Engineer: The binder covers an acidic, largely helical surface and its neighboring loops on a barstar domain-containing protein from Streptosporangiaceae.

The target is: MSRGTVEEVSARDVASRIGAATPHRLDGTRMTTSAEAMDAIVEALEPPGDGFRHNLDAFYDVLTDLSWLPPGEHLLVWSDPSALWSEDRSAYDAIRVVLAEAVADGSSGESFLSVLIMTD

The starting minibinder, 94 residues long, is: MDREEIKRVVRKLIEKMLKNPDLSPELREYLEDSLEHINQGYGAGYFLRFAVKNPPKYRDLIKKAFKDVLTEEDKKLFEEAYRAFKRSRGYENQ

Here is the predicted structure of the unmutated complex.
């Protein structure tokens, strides 16, 4: 029973999907390695921590916490995901797996994560 | 037990565990990374994820790594923090 979702959306549908949720926009053109992608995602969520370490366990913890954010749905809006996908497919796949797990596992918090992957 | 108390408990226990001279290099590095994650202002989930995703592996690791370092009170406190963490993050059937 997951309140959060991982969805692929077109640009024309993004505004209606955001609705009352809080968007956190990612510029995928700057996300070409695993480290760059994790940095961008963590930075978009504006955690109080500093000096984020580039490993998937630390990444997962941040994604499933969100206690510093207002209650409700927080949407990562990932534009141009093909930059990572084309430069480092293995990193893209690993990050997609972790995002899906974090969305599912973090859904019971007052603040919870959803992800929108832009198709265009 | 709230998020900040979970963090305090986990930090304290990791600091005790790191005093064990018999830690494998892999476990020592993992504990140090988890402690740094907490000290940088993030959550306790770096360390506690094993307990959620791989309970039998986590328990064996704890027994091997922490023999004679943690008191019975420490172990009870850890179990309380672990249960609180699972509840706060919505994990079921662990």
């Amino acid at each position: 029973m997951s309140r959060g979702t991982v969805e692929e959306v077109s640009a024309r549908d993004v505004a209606s999907r955001i609705g009352a949720a809080t968007p956190h926009r990612l510029d995928g053109t700057r996300m070409t390695t695993s480290a760059e992608a994790m940095d961008a995602i963590v930075e978009a969520l504006e955690p109080p921590g500093d000096g984020f370490r580039h490993n998937l366990d630390a990444f997962y913890d941040v994604l499933t916490d969100l206690s510093w954010l207002p209650p409700g749905e927080h949407l990562l809006v990932w534009s141009d995901p093909s930059a990572l996908w084309s430069e480092d497919r293995s990193a893209y796949d690993a990050i997609r797996v972790v995002l899906a797990e974090a969305v599912a596992d973090g859904s019971s918090g007052e603040s919870f994560l959803s992800v929108l992957i832009m198709t265009d | 037990m709230d998020r900040e108390e979970i963090k305090r408990v986990v930090r304290k226990l990791i600091e005790k565990m790191l005093k064990n001279p018999d830690l494998s290099p892999e476990l020592r590095e993992y504990l140090e990374d988890s402690l740094e994650h907490i000290n940088q202002g993030y959550g306790a989930g770096y360390f506690l994820r094993f307990a959620v995703k791989n309970p039998p592996k986590y328990r064996d690791l704890i027994k091997k790594a922490f023999k004679d370092v943690l008191t019975e009170e420490d172990k009870k406190l850890f179990e309380e923090a672990y249960r609180a963490f699972k509840r706060s993050r919505g994990y079921e059937n662990q």

How do they meet?

Analyst: Every structure and outcome here is computed, and none is measured. Binder helices 2 and 3 and their connecting loop lie around target Asp57 and Asp61, while helices 1 and 5 reach target Asp65. Each variant builds on the current lead, the best design so far, and is compared with it.

Engineer: What do the swaps G43A and R87W do?

Analyst: They give a predicted loss. Binder Gly43, in the connecting loop, hydrogen-bonds through its backbone to target Asp61, while Arg87 in helix 5 only grazes target Ser108. The variant has no reliable placement on the target. Alanine may crowd the loop, but either swap could be responsible.

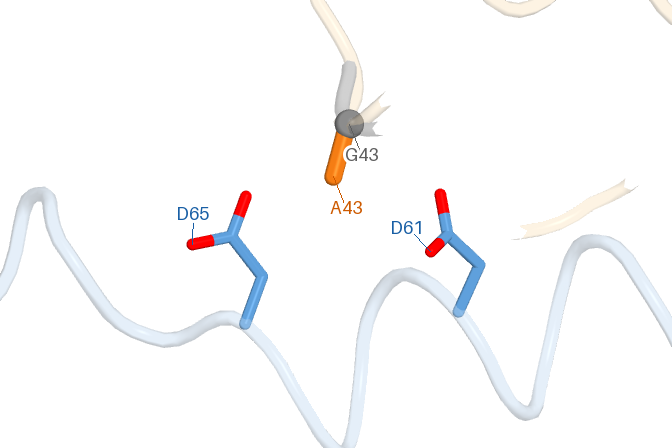
G43A is shown near target Asp61 and Asp65, with the old side chain gray, the new one orange and target residues blue. The close-ups each come from a single predicted structure, whose polar contacts are dashed; some don't hold up in repeat predictions, and the text doesn't count them.

Engineer: And G41F with K53I?

Analyst: The calculation disfavors them. Binder Gly41, in the loop, skims target Pro48 and Gly49. Lys53 in helix 3 rests on target Tyr60 and forms a salt bridge with Asp105. Isoleucine cannot supply that charge, though with no dependable complex the cause stays uncertain.

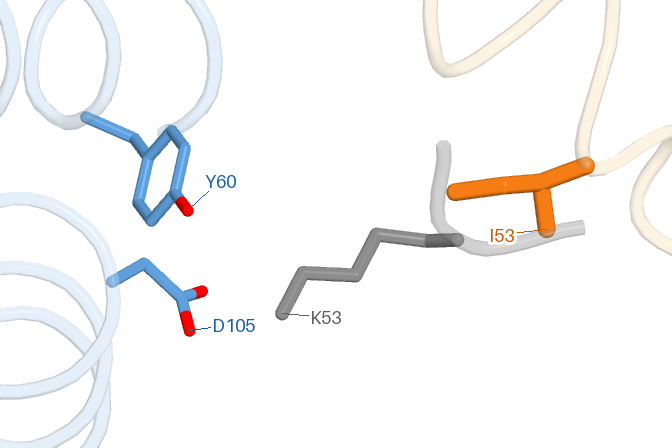
K53I is shown with target Tyr60 and Asp105, the variant overlaid on the earlier pose.

Engineer: What about K53R and F85W?

Analyst: That is a predicted gain, and both enter the current lead. Binder Arg53 pairs with target Glu101, replacing lysine's contacts. In helix 5, Trp85 reaches target Tyr60, whereas phenylalanine has no lasting contact. Retained charge and a larger ring could both help.

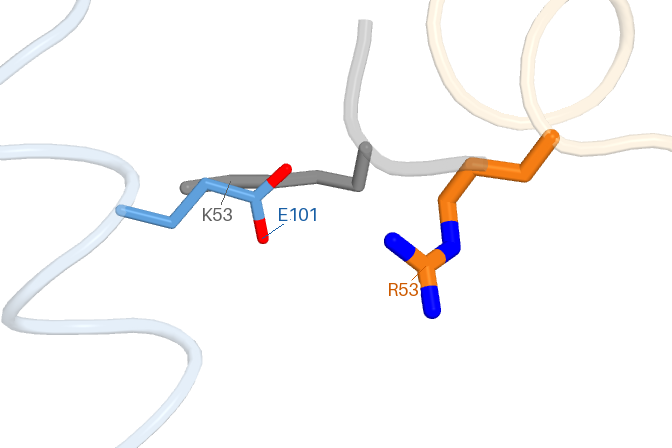
K53R appears beside target Glu101, the old binder overlaid on the new pose.

Engineer: How do Y46M and R49Y fare?

Analyst: They are predicted to impair binding severely. In helix 3, binder Tyr46 hydrogen-bonds to target Asn55 and lies against Asp57 and Ala58, while binder Arg49 forms salt bridges with target Asp57 and Glu101. No credible complex emerges, perhaps because those ring and charge contacts go together.

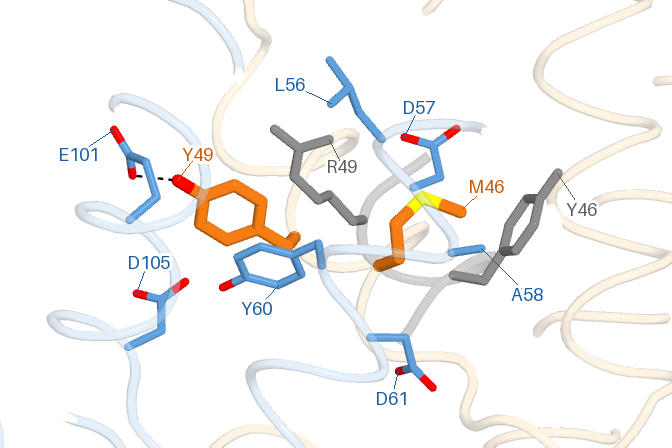
Y46M and R49Y are shown with target residues including Asp57, Ala58, Tyr60 and Glu101.

Engineer: What does G45V do alone?

Analyst: It brings a large predicted loss. Binder Gly45 in helix 3 makes a backbone hydrogen bond to target Asp61. With valine, the model cannot place the binder reliably; a branched side chain probably obstructs that close approach.

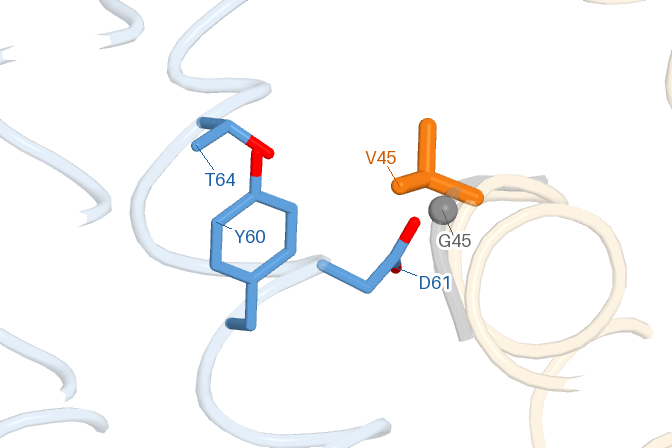
G45V is drawn with target Tyr60, Asp61 and Thr64.

Engineer: And D33G with Y91L?

Analyst: The calculation favors them, so both are kept. Binder Asp33 in helix 2 gives up its salt bridge to target Arg53, and binder Glu36 takes over. Near the binder's tail, Leu91 leans on target Asp105, where tyrosine no longer holds a contact. This variant cannot separate their contributions.

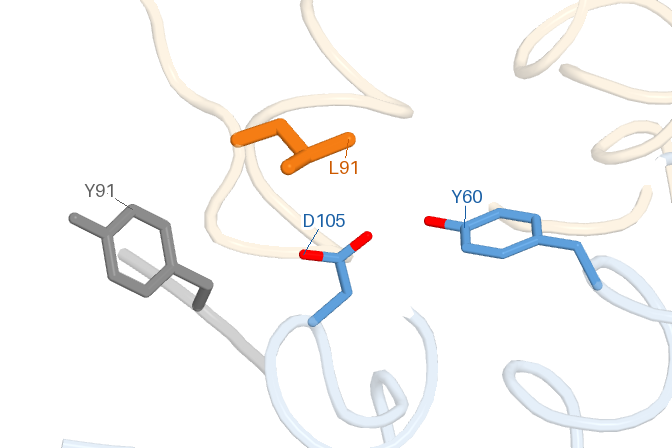
Y91L appears with target Tyr60 and Asp105, the old binder overlaid on the new pose.

Engineer: What happens with Q40R and Y46F?

Analyst: The variant is less likely to bind, by the model. Binder Gln40 in helix 2 rests on target Gly51; arginine instead hydrogen-bonds to the backbone of target Asp50. Binder Phe46 keeps the ring's packing but lacks the hydrogen bond to target Asn55, which may account for some of the loss.

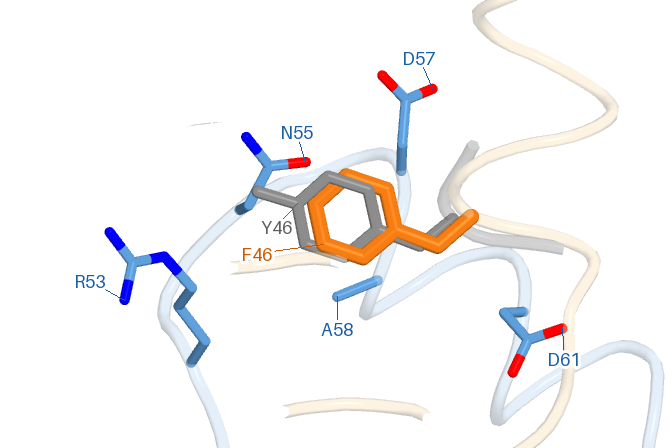
Y46F is shown among target Arg53, Asn55, Asp57, Ala58 and Asp61.

Engineer: How about Y30N and W85V?

Analyst: They are strongly disfavored by the calculation. Binder Tyr30 in helix 2 lies against target Asp57, and binder Trp85 against target Tyr60. Neither replacement holds a contact, presumably because the shorter side chains cannot span the gap.

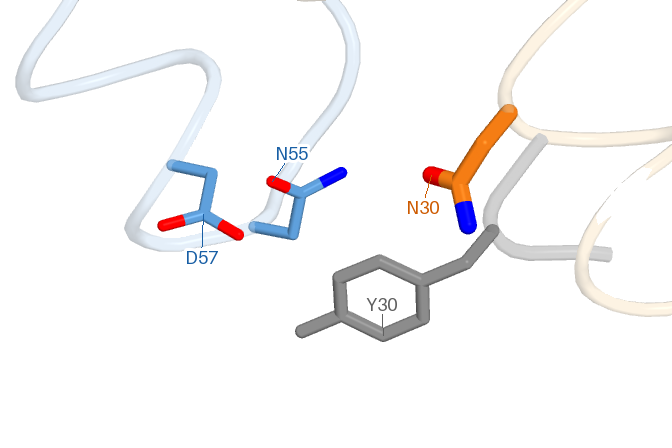
Y30N is drawn beside target Asn55 and Asp57.

Engineer: And Y30F with Y42R?

Analyst: The predicted loss is large, with no trustworthy pose. Binder Tyr42, in the loop, nestles against target Pro47 and Val62 and hydrogen-bonds to the backbone of Gly49 and Gly51. Arginine may suit that partly nonpolar site poorly, but binder Tyr30 also loses its hydroxyl near target Asp57.

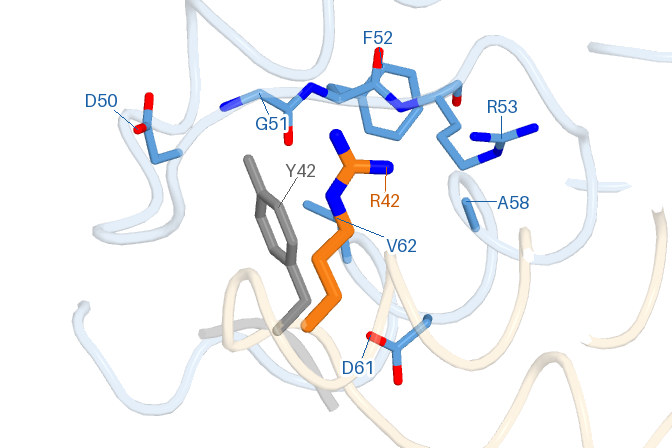
Y42R is overlaid on the earlier pose, with target residues including Gly51, Phe52 and Val62.

Engineer: What does the reverse swap G33D do?

Analyst: It is predicted to impair binding. Binder Gly33 only brushes target Arg53. Aspartate restores the salt bridge there, but binder Glu36 loses its own. The two acids seem to compete, and glutamate may be the better-placed partner.

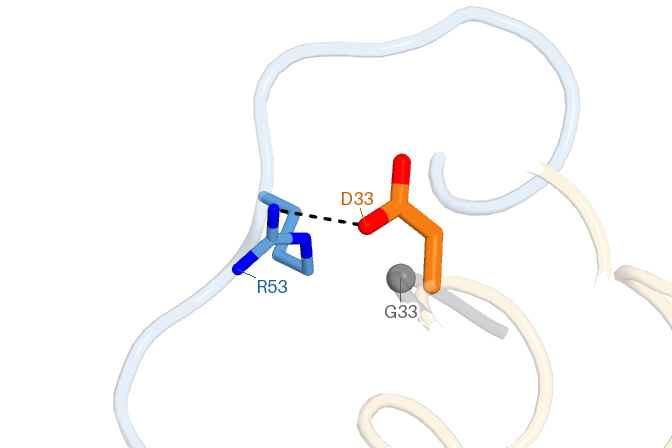
G33D is shown beside target Arg53.

Engineer: What about E36A and Y46I?

Analyst: By the model, this variant is much less likely to bind. Binder Ala36 in helix 2 cannot keep the salt bridge to target Arg53. Binder Ile46 still meets target Asp57 and Ala58 but loses Asn55. Both swaps remove polar contacts, and either may matter.

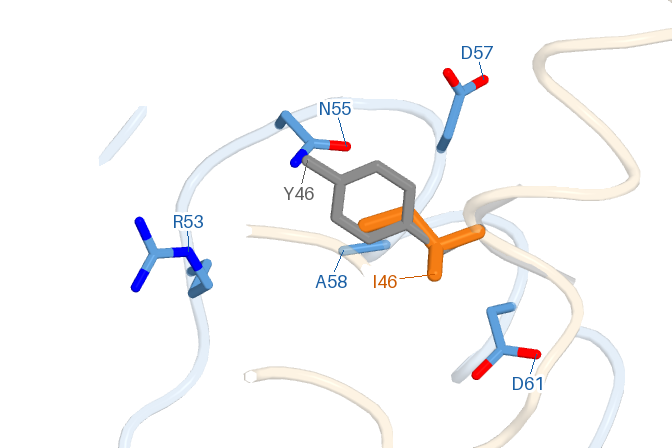
Y46I appears among target Arg53, Asn55, Asp57, Ala58 and Asp61.

Engineer: How do R3E and R49Q compare with the current lead?

Analyst: They cause a large predicted loss. Binder Arg3 in helix 1 pairs with target Asp65, where glutamate puts like charges close together. Binder Gln49 keeps contact with target Tyr60 but forfeits the salt bridges to Asp57 and Glu101. Removing positive charge is plausibly costly on this acidic face.

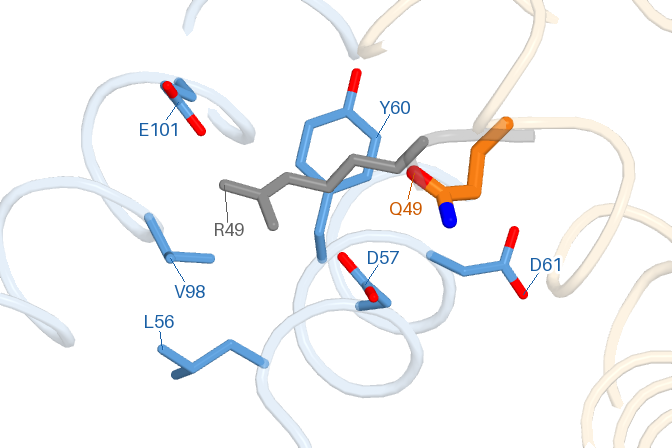
R49Q is drawn with target residues including Asp57, Tyr60 and Glu101.

Engineer: And G43N by itself?

Analyst: The calculation disfavors it heavily. The binder's backbone hydrogen bond shifts from target Asp61 to Asp65, and nearby contacts rearrange. Together with the alanine variant, this suggests the loop needs glycine's small size or backbone freedom.

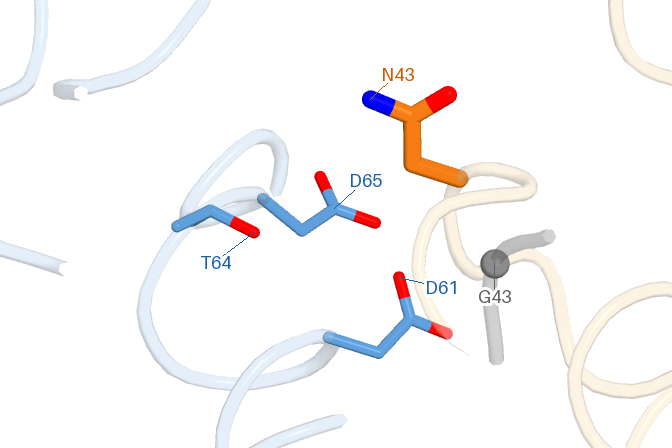
G43N is shown with target Asp61, Thr64 and Asp65.

Engineer: What does F50L do?

Analyst: It gives a large predicted gain and joins the current lead. Both phenylalanine and leucine at this helix 3 position merely graze target Asp57. Binder Tyr46 gains packing with target Arg53, while binder His37 loses packing with target Asp61. These contacts hardly explain the gain; leucine may let the helices settle differently.

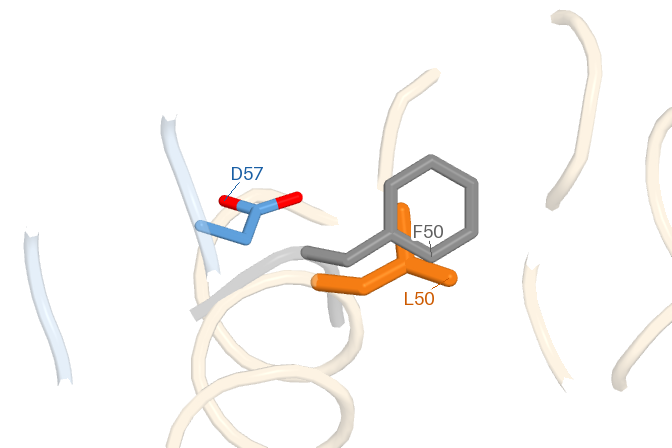
F50L is drawn beside target Asp57.

Engineer: What about H37A and R89Q?

Analyst: They are predicted to impair binding greatly. Binder His37 in helix 2 sits against target Ala58 and hydrogen-bonds to Asp61. Binder Arg89 in helix 5 pairs with that same aspartate and hydrogen-bonds to target Thr64. The variant finds no convincing placement, possibly because target Asp61 loses both partners.

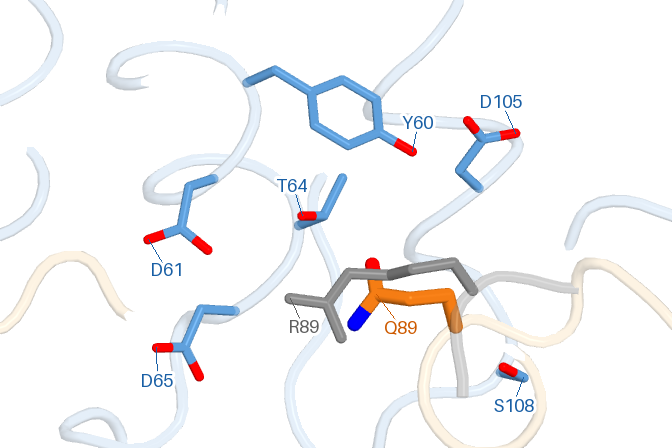
R89Q is overlaid on the earlier pose, with target residues including Asp61, Thr64 and Asp105.

Engineer: And E15I with N20S?

Analyst: They are predicted to improve binding and are kept. Binder positions 15, in helix 1, and 20, in the following loop, make no lasting target contact before or after, so the contacts do not explain it.

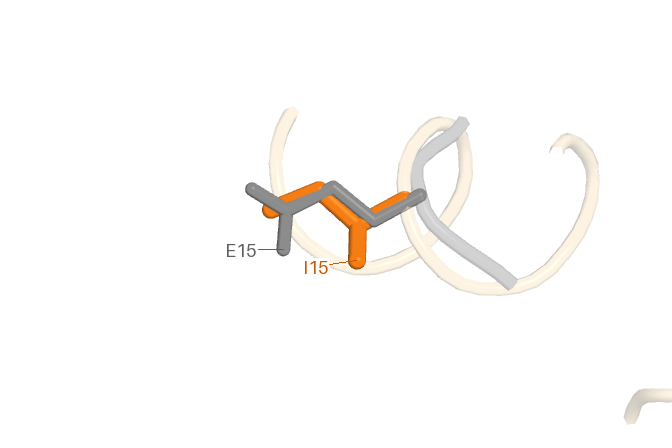
E15I is shown, with no target residue close enough to draw.

Engineer: Which design comes out best overall?

Analyst: The one carrying E15I, N20S, D33G, F50L, K53R, F85W and Y91L, a large predicted gain over the start, with a confidently modelled interface.

Its sequence is: MDREEIKRVVRKLIIKMLKSPDLSPELREYLEGSLEHINQGYGAGYFLRLAVRNPPKYRDLIKKAFKDVLTEEDKKLFEEAYRAWKRSRGLENQ

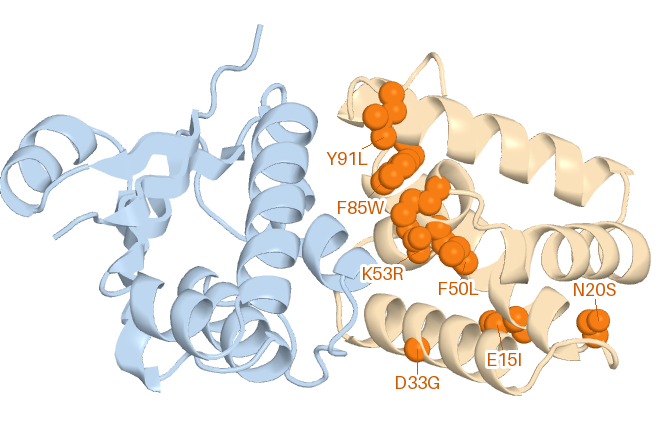
The whole final complex shows the target pale blue, the binder pale orange, and side chains that differ from the start as orange spheres.

Engineer: So what does this target want from a binder?

Analyst: The predictions favor a close backbone approach to target Asp61 through binder Gly43 and Gly45, supported by His37. Around that center, they favor binder arginines at 3, 49, 53 and 89 facing acidic target residues, and aromatic packing from binder Tyr30, Tyr42, Tyr46 and Trp85, though that evidence comes from paired swaps. They prefer binder Glu36 as the partner of target Arg53, along with binder Gly33 and Leu50.

They disfavor enlarging the two central glycines, adding a competing acid at binder position 33, trimming the contacting aromatics, and stripping positive charge from beside the target's aspartates.